# Designing a minibinder for a Brix domain-containing protein

The target is a Brix domain-containing protein from Candidatus Verstraetearchaeota.

Target sequence: MYVLLTTSLRPNPRIRNFCKDLVSTSLIFYYHTRGKMNILSLFSYASSIKANRVWIVYSRHGNPGMINFFNLDRNEKIGAIFIKGVTLKRELSNVYSKSTKNNSIKLFLEDEKLKGLYELIKLAISSEEIFSSENITRIEISKNKEGLAEIKFIDDKTNLLCGPKVIVKGYIKEDKVEFFN

Starting binder: PKQEEVDEVIEYFKGELSEENMDFLIKMLKSPELGEVVVAQQLYGKPNADDMLFYMQQVKNNKKLMEELKQ

In silico complex, binder last:
């Protein structure tokens, strides 16, 4: 099952590049231009391509500011993350520059204080597990030096970053807001 | 949430929502938990009226959350 990745209306180039970088991490992500679709049309399209999750990236001051996560199996919002900032692949050194062919994602939690965020991301991807022991993208969730969460996408085979770095200031889970610092 | 933040959300959706939907949004903004969710979403993502209406409908479909709004 896929994750449909899209944006709010009228995304700018940095939002589009962020989505492009996310898609390049794994074959499970499918990007579709939001166009003028309302939420229900978007969900209908996602179902037609066998996606069971939808991610909507919203802008804040020209940068990715929030991602809303939806569960189409239950027609409900899972939650959201609030983004302080991102580092695009082109802004990173020692990065896997091409799109991976990885079809599995494995989540790693590096700090127990980030368990709430970890559980949110786990729900946002799917209830389904890794399809293969090979072709894995690792999502590593750790605390940065400022006390905020950092999400990294790493190609397991090469151990190189293969997607954007995302600094998370807070999140919504079960209709409650939590901020790290 | 702070009144300044509540006022900003109301101003953002002014003229974008029906009177009935604006009244419901204001009710959510007065809730201790749902108000913080709405304000944070506006601060970090500025969802448009359609996206906000979907969230409002999800709240209306949630029996526990609706009970909290009645208090």
């Amino acid at each position: 099952m896929y994750v449909l990745l899209t944006t709010s209306l009228r995304p700018n180039p940095r939002i589009r590049n962020f989505c492009k970088d996310l898609v390049s991490t794994s074959l499970i992500f499918y990007y579709h231009t939001r166009g003028k679709m309302n939420i229900l049309s978007l969900f209908s399209y996602a179902s037609s391509i066998k996606a069971n999750r939808v991610w909507i990236v919203y802008s804040r001051h020209g940068n990715p500011g929030m991602i809303n996560f939806f569960n189409l199996d239950r027609n409900e919002k899972i939650g959201a993350i609030f983004i302080k900032g991102v580092t695009l692949k082109r802004e990173l050194s020692n990065v896997y520059s091409k799109s991976t062919k990885n079809n599995s994602i494995k989540l790693f939690l590096e700090d127990e204080k980030l368990k709430g965020l970890y559980e949110l991301i786990k729900l946002a991807i799917s209830s389904e597990e890794i399809f293969s022991s090979e072709n894995i993208t690792r999502i590593e969730i750790s605390k940065n030096k400022e006390g905020l969460a950092e999400i990294k996408f790493i190609d397991d085979k090469t151990n190189l970053l293969c997607g954007p770095k995302v600094i998370v200031k807070g999140y919504i889970k079960e209709d409650k807001v939590e901020f790290f610092n | 949430p702070k009144q300044e933040e509540v006022d900003e959300v109301i101003e953002y959706f002014k003229g974008e929502l029906s009177e009935e939907n604006m009244d419901f949004l204001i009710k959510m903004l007065k809730s201790p938990e749902l108000g913080e969710v709405v304000v944070a979403q506006q601060l970090y993502g500025k969802p448009n009226a359609d996206d906000m209406l979907f969230y409002m409908q999800q709240v209306k479909n949630n029996k526990k959350l609706m009970e909290e709004l009645k208090q």

All structures and binding effects here come from computation, and none has been measured.

## Step 1: Gln41Met

Q: What does Gln41Met, in the binder's third helix, do to the starting design?

A: The modelled interaction gets much weaker. Gln41 lies against target Met66 and Ile172 and hydrogen-bonds to Lys77. With methionine, the binder has no reliable placement on the target. Methionine is similar in length but lacks the amide, so the polar tip probably matters. The starting design remains the template, the best design so far.

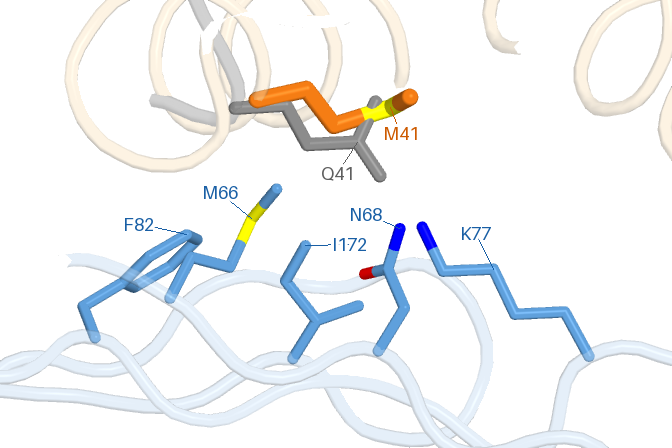
Gln41Met near target Met66, Lys77 and Ile172, with the old side chain gray, the new one orange and target residues blue. Here and below, any dashes link polar atoms that lie close in one sampled model; some don't hold up in repeat predictions, and the text doesn't count them.

## Step 2: Asp50Glu and Asp51Ser

Q: How do Asp50Glu and Asp51Ser, neighbors in the fourth helix, fare together?

A: The pair is predicted to bind far worse and is dropped. Asp50 hydrogen-bonds to the backbone of target Ile39, while Asp51 forms a salt bridge with Arg34 and a hydrogen bond with Tyr58. The variant's position is uncertain. Glutamate may overshoot the backbone, and serine cannot form the salt bridge, so either swap could be responsible.

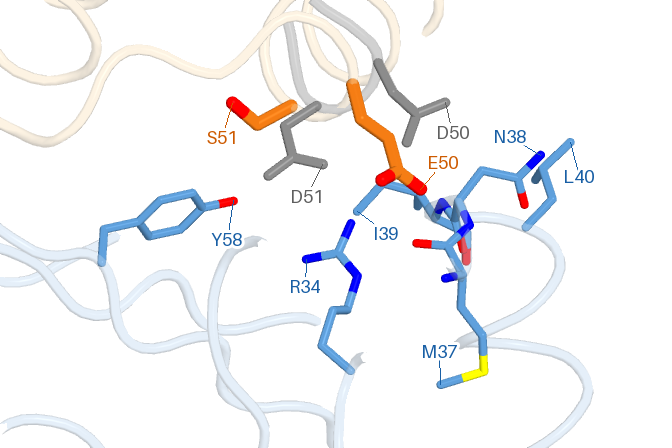
Asp50Glu and Asp51Ser with target Arg34, Asn38, Ile39 and Tyr58.

## Step 3: Asp51Glu

Q: What follows from Asp51Glu, which lengthens the side chain by a carbon?

A: The modelled interaction becomes much stronger, and this design is the new template. Glu51 keeps the salt bridge to target Arg34, the hydrogen bond to Tyr58 and the contact with Ile39. Elsewhere, binder Pro47 now meets target Met66, and binder Phe54 reaches Asn75 and Glu76. The longer acid may satisfy the same partners while letting the helix settle more comfortably.

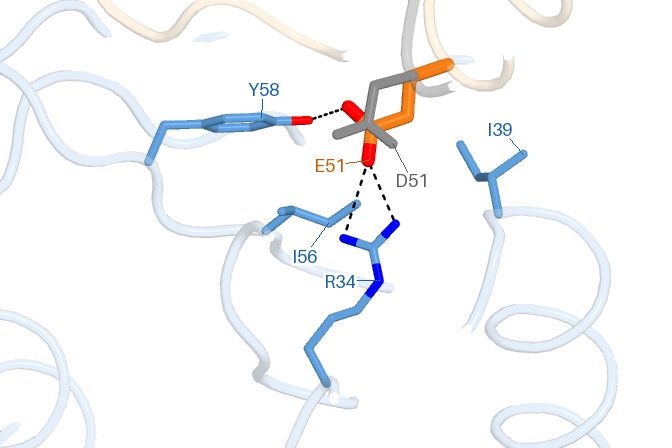
Asp51Glu among target Arg34, Ile39 and Tyr58.

## Step 4: Glu33Asp and Tyr55Phe

Q: Where do Glu33Asp in the third helix and Tyr55Phe in the fourth lead?

A: They lead to far worse predicted binding, so neither is kept. In the template, Glu33 forms a salt bridge with target Lys176, and Tyr55 hydrogen-bonds to Asp175. The variant cannot be placed with confidence. Aspartate has less reach and phenylalanine has no hydroxyl, so both polar links are at risk, though their roles cannot be separated here.

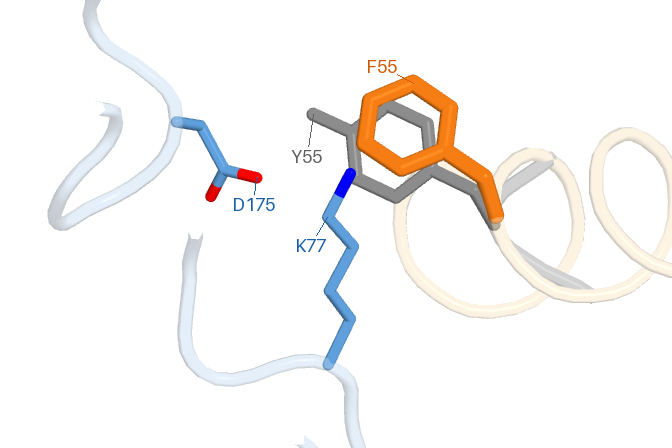
Tyr55Phe beside target Lys77 and Asp175.

## Step 5: Gln41Met with Glu51 in place

Q: What does Gln41Met do in the template that carries Glu51?

A: Once more the modelled interaction is much weaker, and the swap is discarded. Gln41 has the same partners as before, target Met66, Ile172 and Lys77, and methionine again leaves the binding arrangement unresolved. Seeing this in both backgrounds supports the idea that the site needs a hydrogen-bonding group as well as bulk.

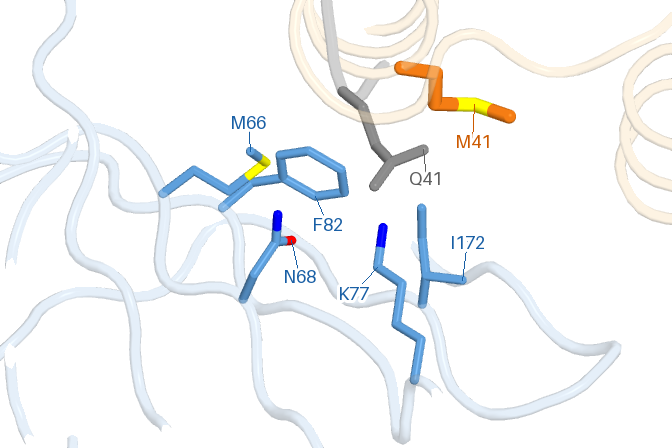
Gln41Met with target Met66, Asn68, Lys77 and Ile172.

## Step 6: Val37Phe and Asp50Ile

Q: How does the binder respond to Val37Phe in the third helix plus Asp50Ile in the fourth?

A: It is predicted to bind much worse, and the template stands. Val37 nestles among target Ile172, Asp175, Lys176 and Val177, where a phenyl ring may not fit. Isoleucine has no side-chain group to replace Asp50's hydrogen bond to the Ile39 backbone. No dependable complex emerges, so crowding and the missing bond both remain possible causes.

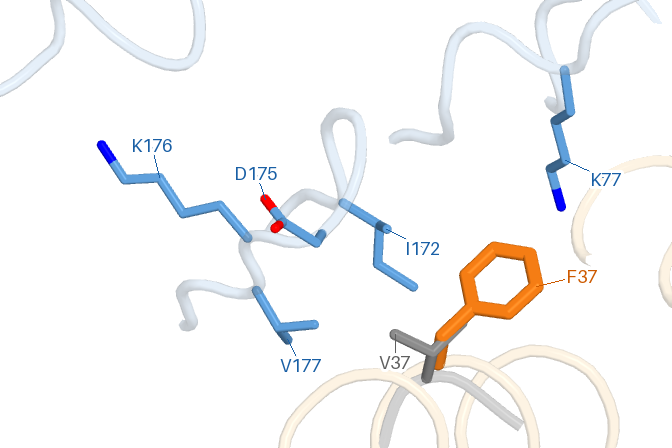
Val37Phe with target Ile172, Asp175, Lys176 and Val177.

## Step 7: Glu33Gln and Glu36Gln

Q: What happens when Glu33Gln and Glu36Gln turn acids of the third helix into amides?

A: The modelled interaction gets stronger, and both swaps join the template. Gln33 gives up the salt bridge to target Lys176 but still touches it, and hydrogen-bonds to the backbone of Asp175. Gln36 rests against Val177, which Glu36 only grazed. Binder Gln41 also gains a hydrogen bond to target Asn68, and binder Tyr44 reaches Met66.

Removing negative charge near target Glu174 and Asp175 may ease repulsion, and an amide can donate a hydrogen bond where a carboxylate cannot. The credit belongs to the pair.

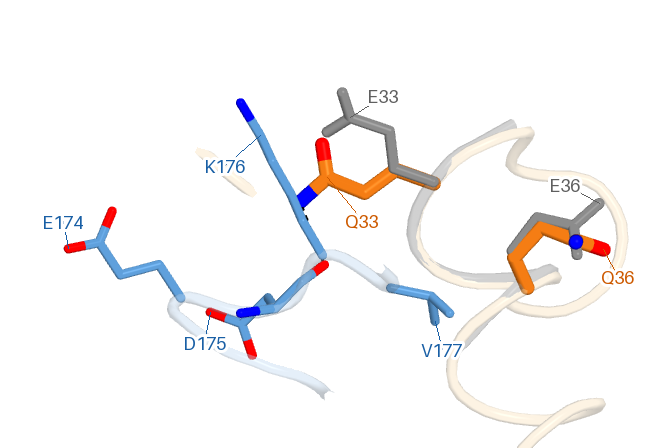
Glu33Gln and Glu36Gln beside target Glu174, Asp175, Lys176 and Val177.

## Step 8: Gln33Lys and Pro47Tyr

Q: What comes of Gln33Lys together with Pro47Tyr, in the loop after the third helix?

A: Predicted binding is far worse, and both are set aside. Lys33 loses Gln33's hold on target Asp175 and Lys176, perhaps repelled by the latter. Tyr47 trades proline's contact with Met66 for hydrogen bonds to Asn68 and Lys77. Meanwhile, binder Gln41 loses Met66 and Asn68, and binder Tyr44 loses Met66. The large ring may be displacing its neighbors, a reminder that new hydrogen bonds can cost existing contacts.

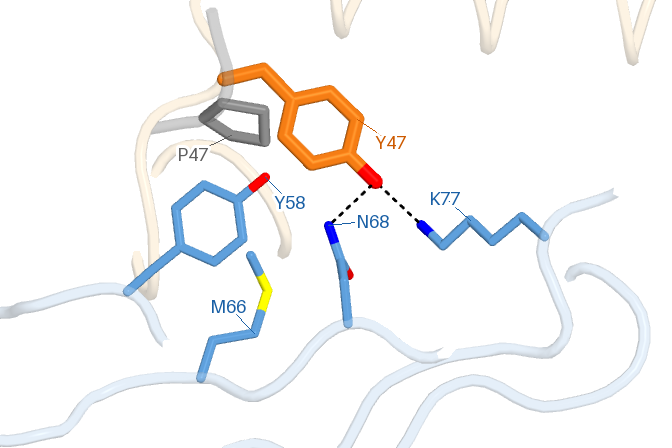
Pro47Tyr among target Tyr58, Met66, Asn68 and Lys77.

## Step 9: Ala40Ser and Glu51Gln

Q: How does the design do with Ala40Ser in the third helix and Glu51Gln in the fourth?

A: Its modelled interaction weakens sharply, so the template is unchanged. Ala40 faces target Phe82 and Val177, a nonpolar surface with little to offer a hydroxyl. Glutamine keeps Glu51's shape but lacks the charge for the salt bridge to Arg34. The variant has no trustworthy placement. The lost charge is a plausible cause, but it is not tested alone.

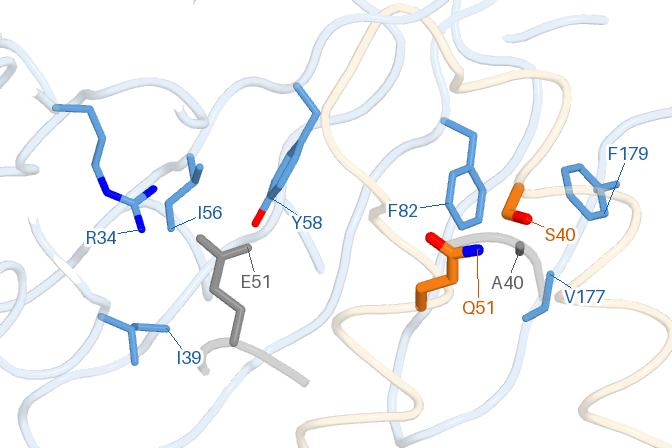
Ala40Ser and Glu51Gln with target Arg34, Tyr58, Phe82 and Val177.

## Step 10: Ala40Gln

Q: What is the effect of a longer side chain, Ala40Gln?

A: Predicted binding is about the same, and Ala40 stays. Gln40 keeps the contacts with target Phe82 and Val177 and extends to Phe179. Binder Tyr44 picks up target Gly65, but binder Val37 loses Lys176 and Phe54 loses Ile39. There seems to be room here, with gains and losses roughly cancelling.

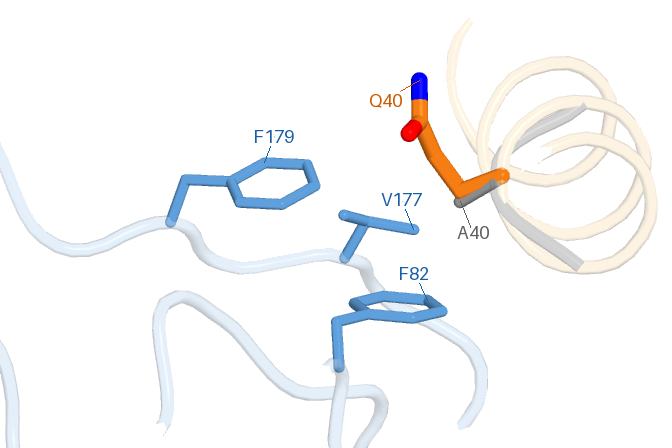
Ala40Gln against target Phe82, Val177 and Phe179.

## Step 11: Gln36Lys and Leu43Asn

Q: What do Gln36Lys and Leu43Asn, both in the third helix, bring?

A: The modelled interaction hardly changes, and neither is adopted. Lys36 lies against target Val177 as glutamine does, presumably through the carbon stem they share. Asn43 keeps Leu43's hydrogen bond to Arg60, which uses the binder's backbone and so needs no particular side chain.

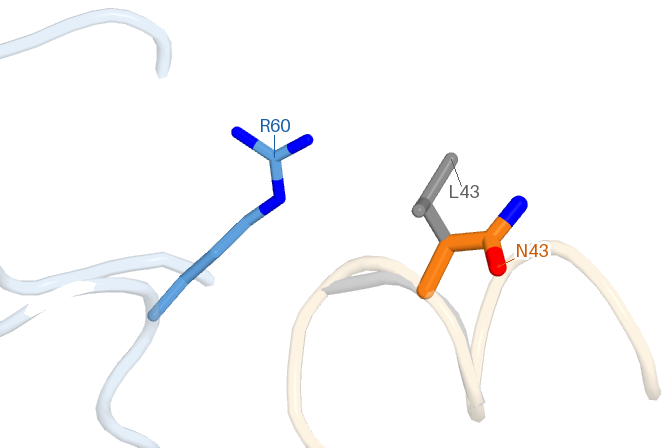
Leu43Asn next to target Arg60.

## Step 12: Leu43Gln

Q: And what about Leu43Gln by itself?

A: It is predicted to bind about as well as the template, which keeps Leu43. The backbone hydrogen bond to target Arg60 persists. With leucine, asparagine and glutamine behaving alike, this side chain appears to contribute little to the interface.

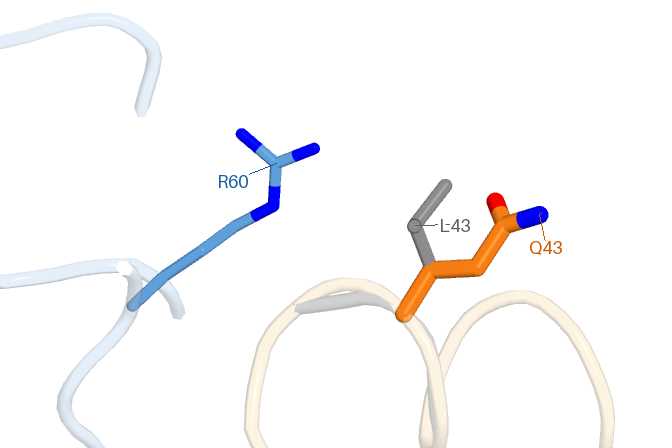
Leu43Gln next to target Arg60.

## Step 13: Tyr44Asn

Q: What happens when Tyr44Asn replaces a ring in the third helix with a short amide?

A: The modelled interaction holds roughly steady, and Tyr44 is retained. Tyrosine spreads across target Arg60, Met66, Phe82, Lys169 and Phe179. Asparagine covers only Arg60 and Phe82, but preserves the hydrogen bond to Lys169. Binder Ala40 gains target Phe179, while binder Phe54 loses Ile39. The surviving hydrogen bond may matter more than the ring's broad coverage.

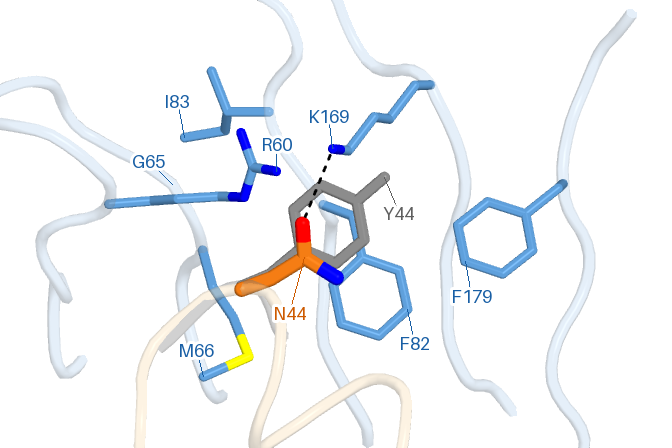
Tyr44Asn with target Arg60, Met66, Phe82, Lys169 and Phe179.

## Step 14: Ala40Tyr and Asn48Leu

Q: How does Ala40Tyr fare alongside the loop swap Asn48Leu?

A: There is no real change in predicted binding, so the template carries on. Like glutamine, Tyr40 adds target Phe179 to Phe82 and Val177, and again binder Tyr44 gains Gly65 while Val37 loses Lys176. Leu48 touches target Leu9, as asparagine does. Both positions seem to accept more hydrophobic bulk without profiting from it.

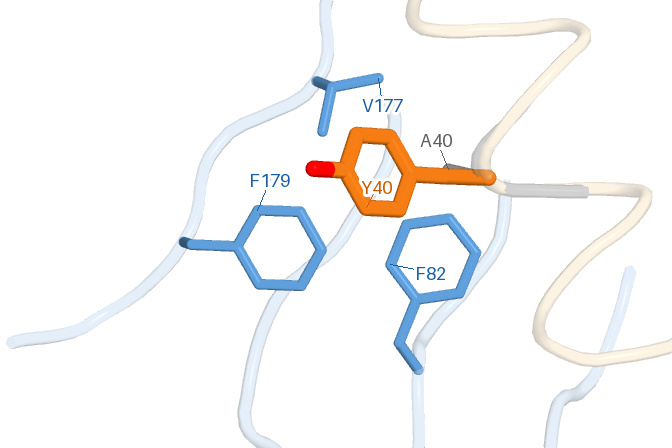
Ala40Tyr against target Phe82, Val177 and Phe179.

## Step 15: Leu65Val

Q: What does Leu65Val do in the binder's fifth helix?

A: It leaves the modelled interaction essentially level and is not taken up. Leu65 touches target Asp175, which the shorter valine only brushes, and binder Leu34 now meets that residue. A hydrocarbon against an acid probably contributes little, and Leu34 may make up the difference.

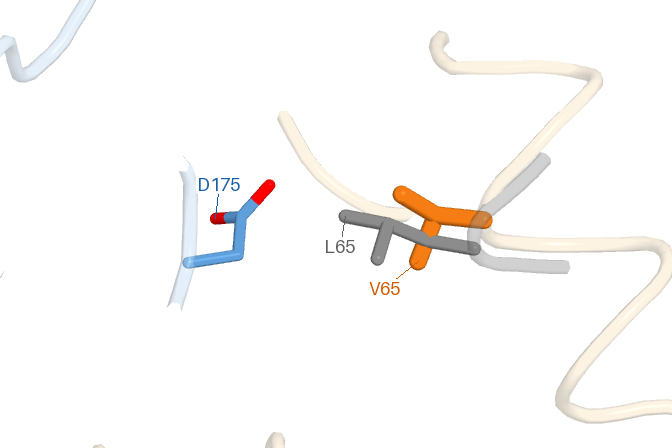
Leu65Val near target Asp175.

## Step 16: Ala40Lys and Glu51Leu

Q: What results from combining Ala40Lys with Glu51Leu?

A: The variant is predicted to bind far worse and is rejected. Its location on the target is unclear. Leucine can make neither Glu51's salt bridge to target Arg34 nor its hydrogen bond to Tyr58. Since position 40 accepts glutamine and tyrosine, losing the acid is the likelier cause, although a positive charge facing Phe82 and Val177 may also hurt.

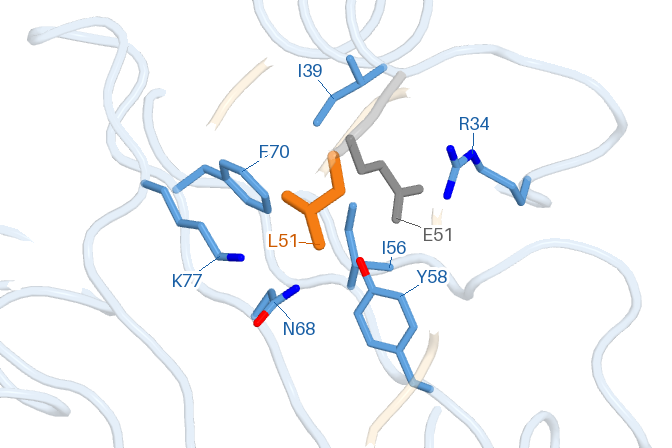
Glu51Leu among target Arg34, Ile39 and Tyr58.

## Step 17: Asn62Leu

Q: What does Asn62Leu do in the loop before the fifth helix?

A: The modelled interaction becomes much weaker, and Asn62 stays. Neither side chain makes a lasting contact with the target, so local contacts do not explain this. Elsewhere, binder Tyr55 gains hydrogen bonds to target Tyr58 and Asn68, while Val37 loses Lys176, Gln41 loses Asn68 and Tyr44 loses Met66. Asparagine often supports turns, and replacing it may shift the binder's helices.

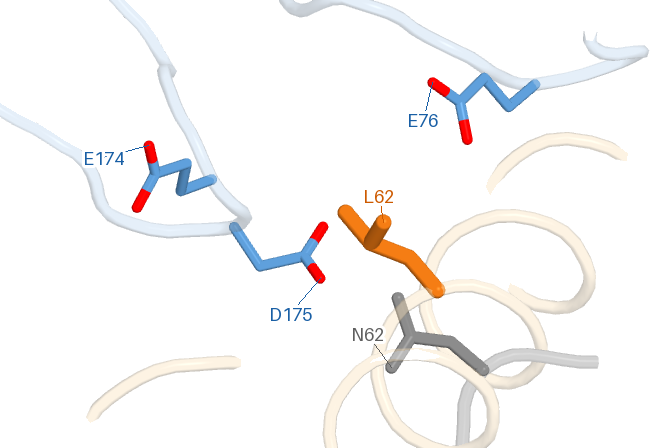
Asn62Leu with target Glu76, Glu174 and Asp175.

## The resulting design

The best design is the template from step 7, carrying Glu33Gln, Glu36Gln and Asp51Glu. It is predicted to bind far better than the starting design, with a confidently modelled interface.

Final binder: PKQEEVDEVIEYFKGELSEENMDFLIKMLKSPQLGQVVVAQQLYGKPNADEMLFYMQQVKNNKKLMEELKQ

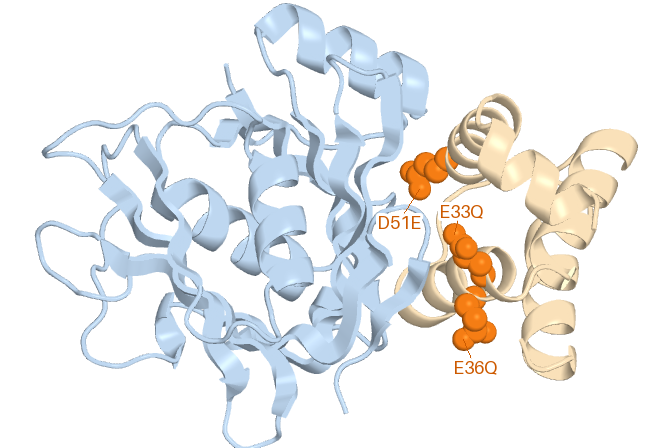
The whole final complex, with the target pale blue, the binder pale orange and side chains that differ from the start as orange spheres.

## What this target wants from a binder

The predictions favor well-placed polar groups on the binder's third and fourth helices. The clearest cases are glutamate at 51, reaching target Arg34 and Tyr58, and glutamine at 41, bonding to Asn68 and Lys77. Glutamines at 33 and 36, tested together, suit the target's Asp175 to Val177 stretch better than glutamates, and lysine also appears acceptable at 36.

Compact Val37 and Pro47, and hydrogen-bonding Asp50 and Tyr55, look worth keeping, though each is changed only alongside another swap. Phe54 lies against target Ile39, Phe43 and Phe70 but is never varied. Positions 40, 43, 44, 48 and 65 tolerate some substitutions without predicted gain, and both residues tried at 44 hydrogen-bond to target Lys169.

The predictions argue against methionine at 41 and against leucine at 62, even though that position makes no lasting contact with the target. On the less direct evidence of paired swaps, they also disfavor removing the charge at 51, placing lysine at 33, and putting large rings at 37 or 47.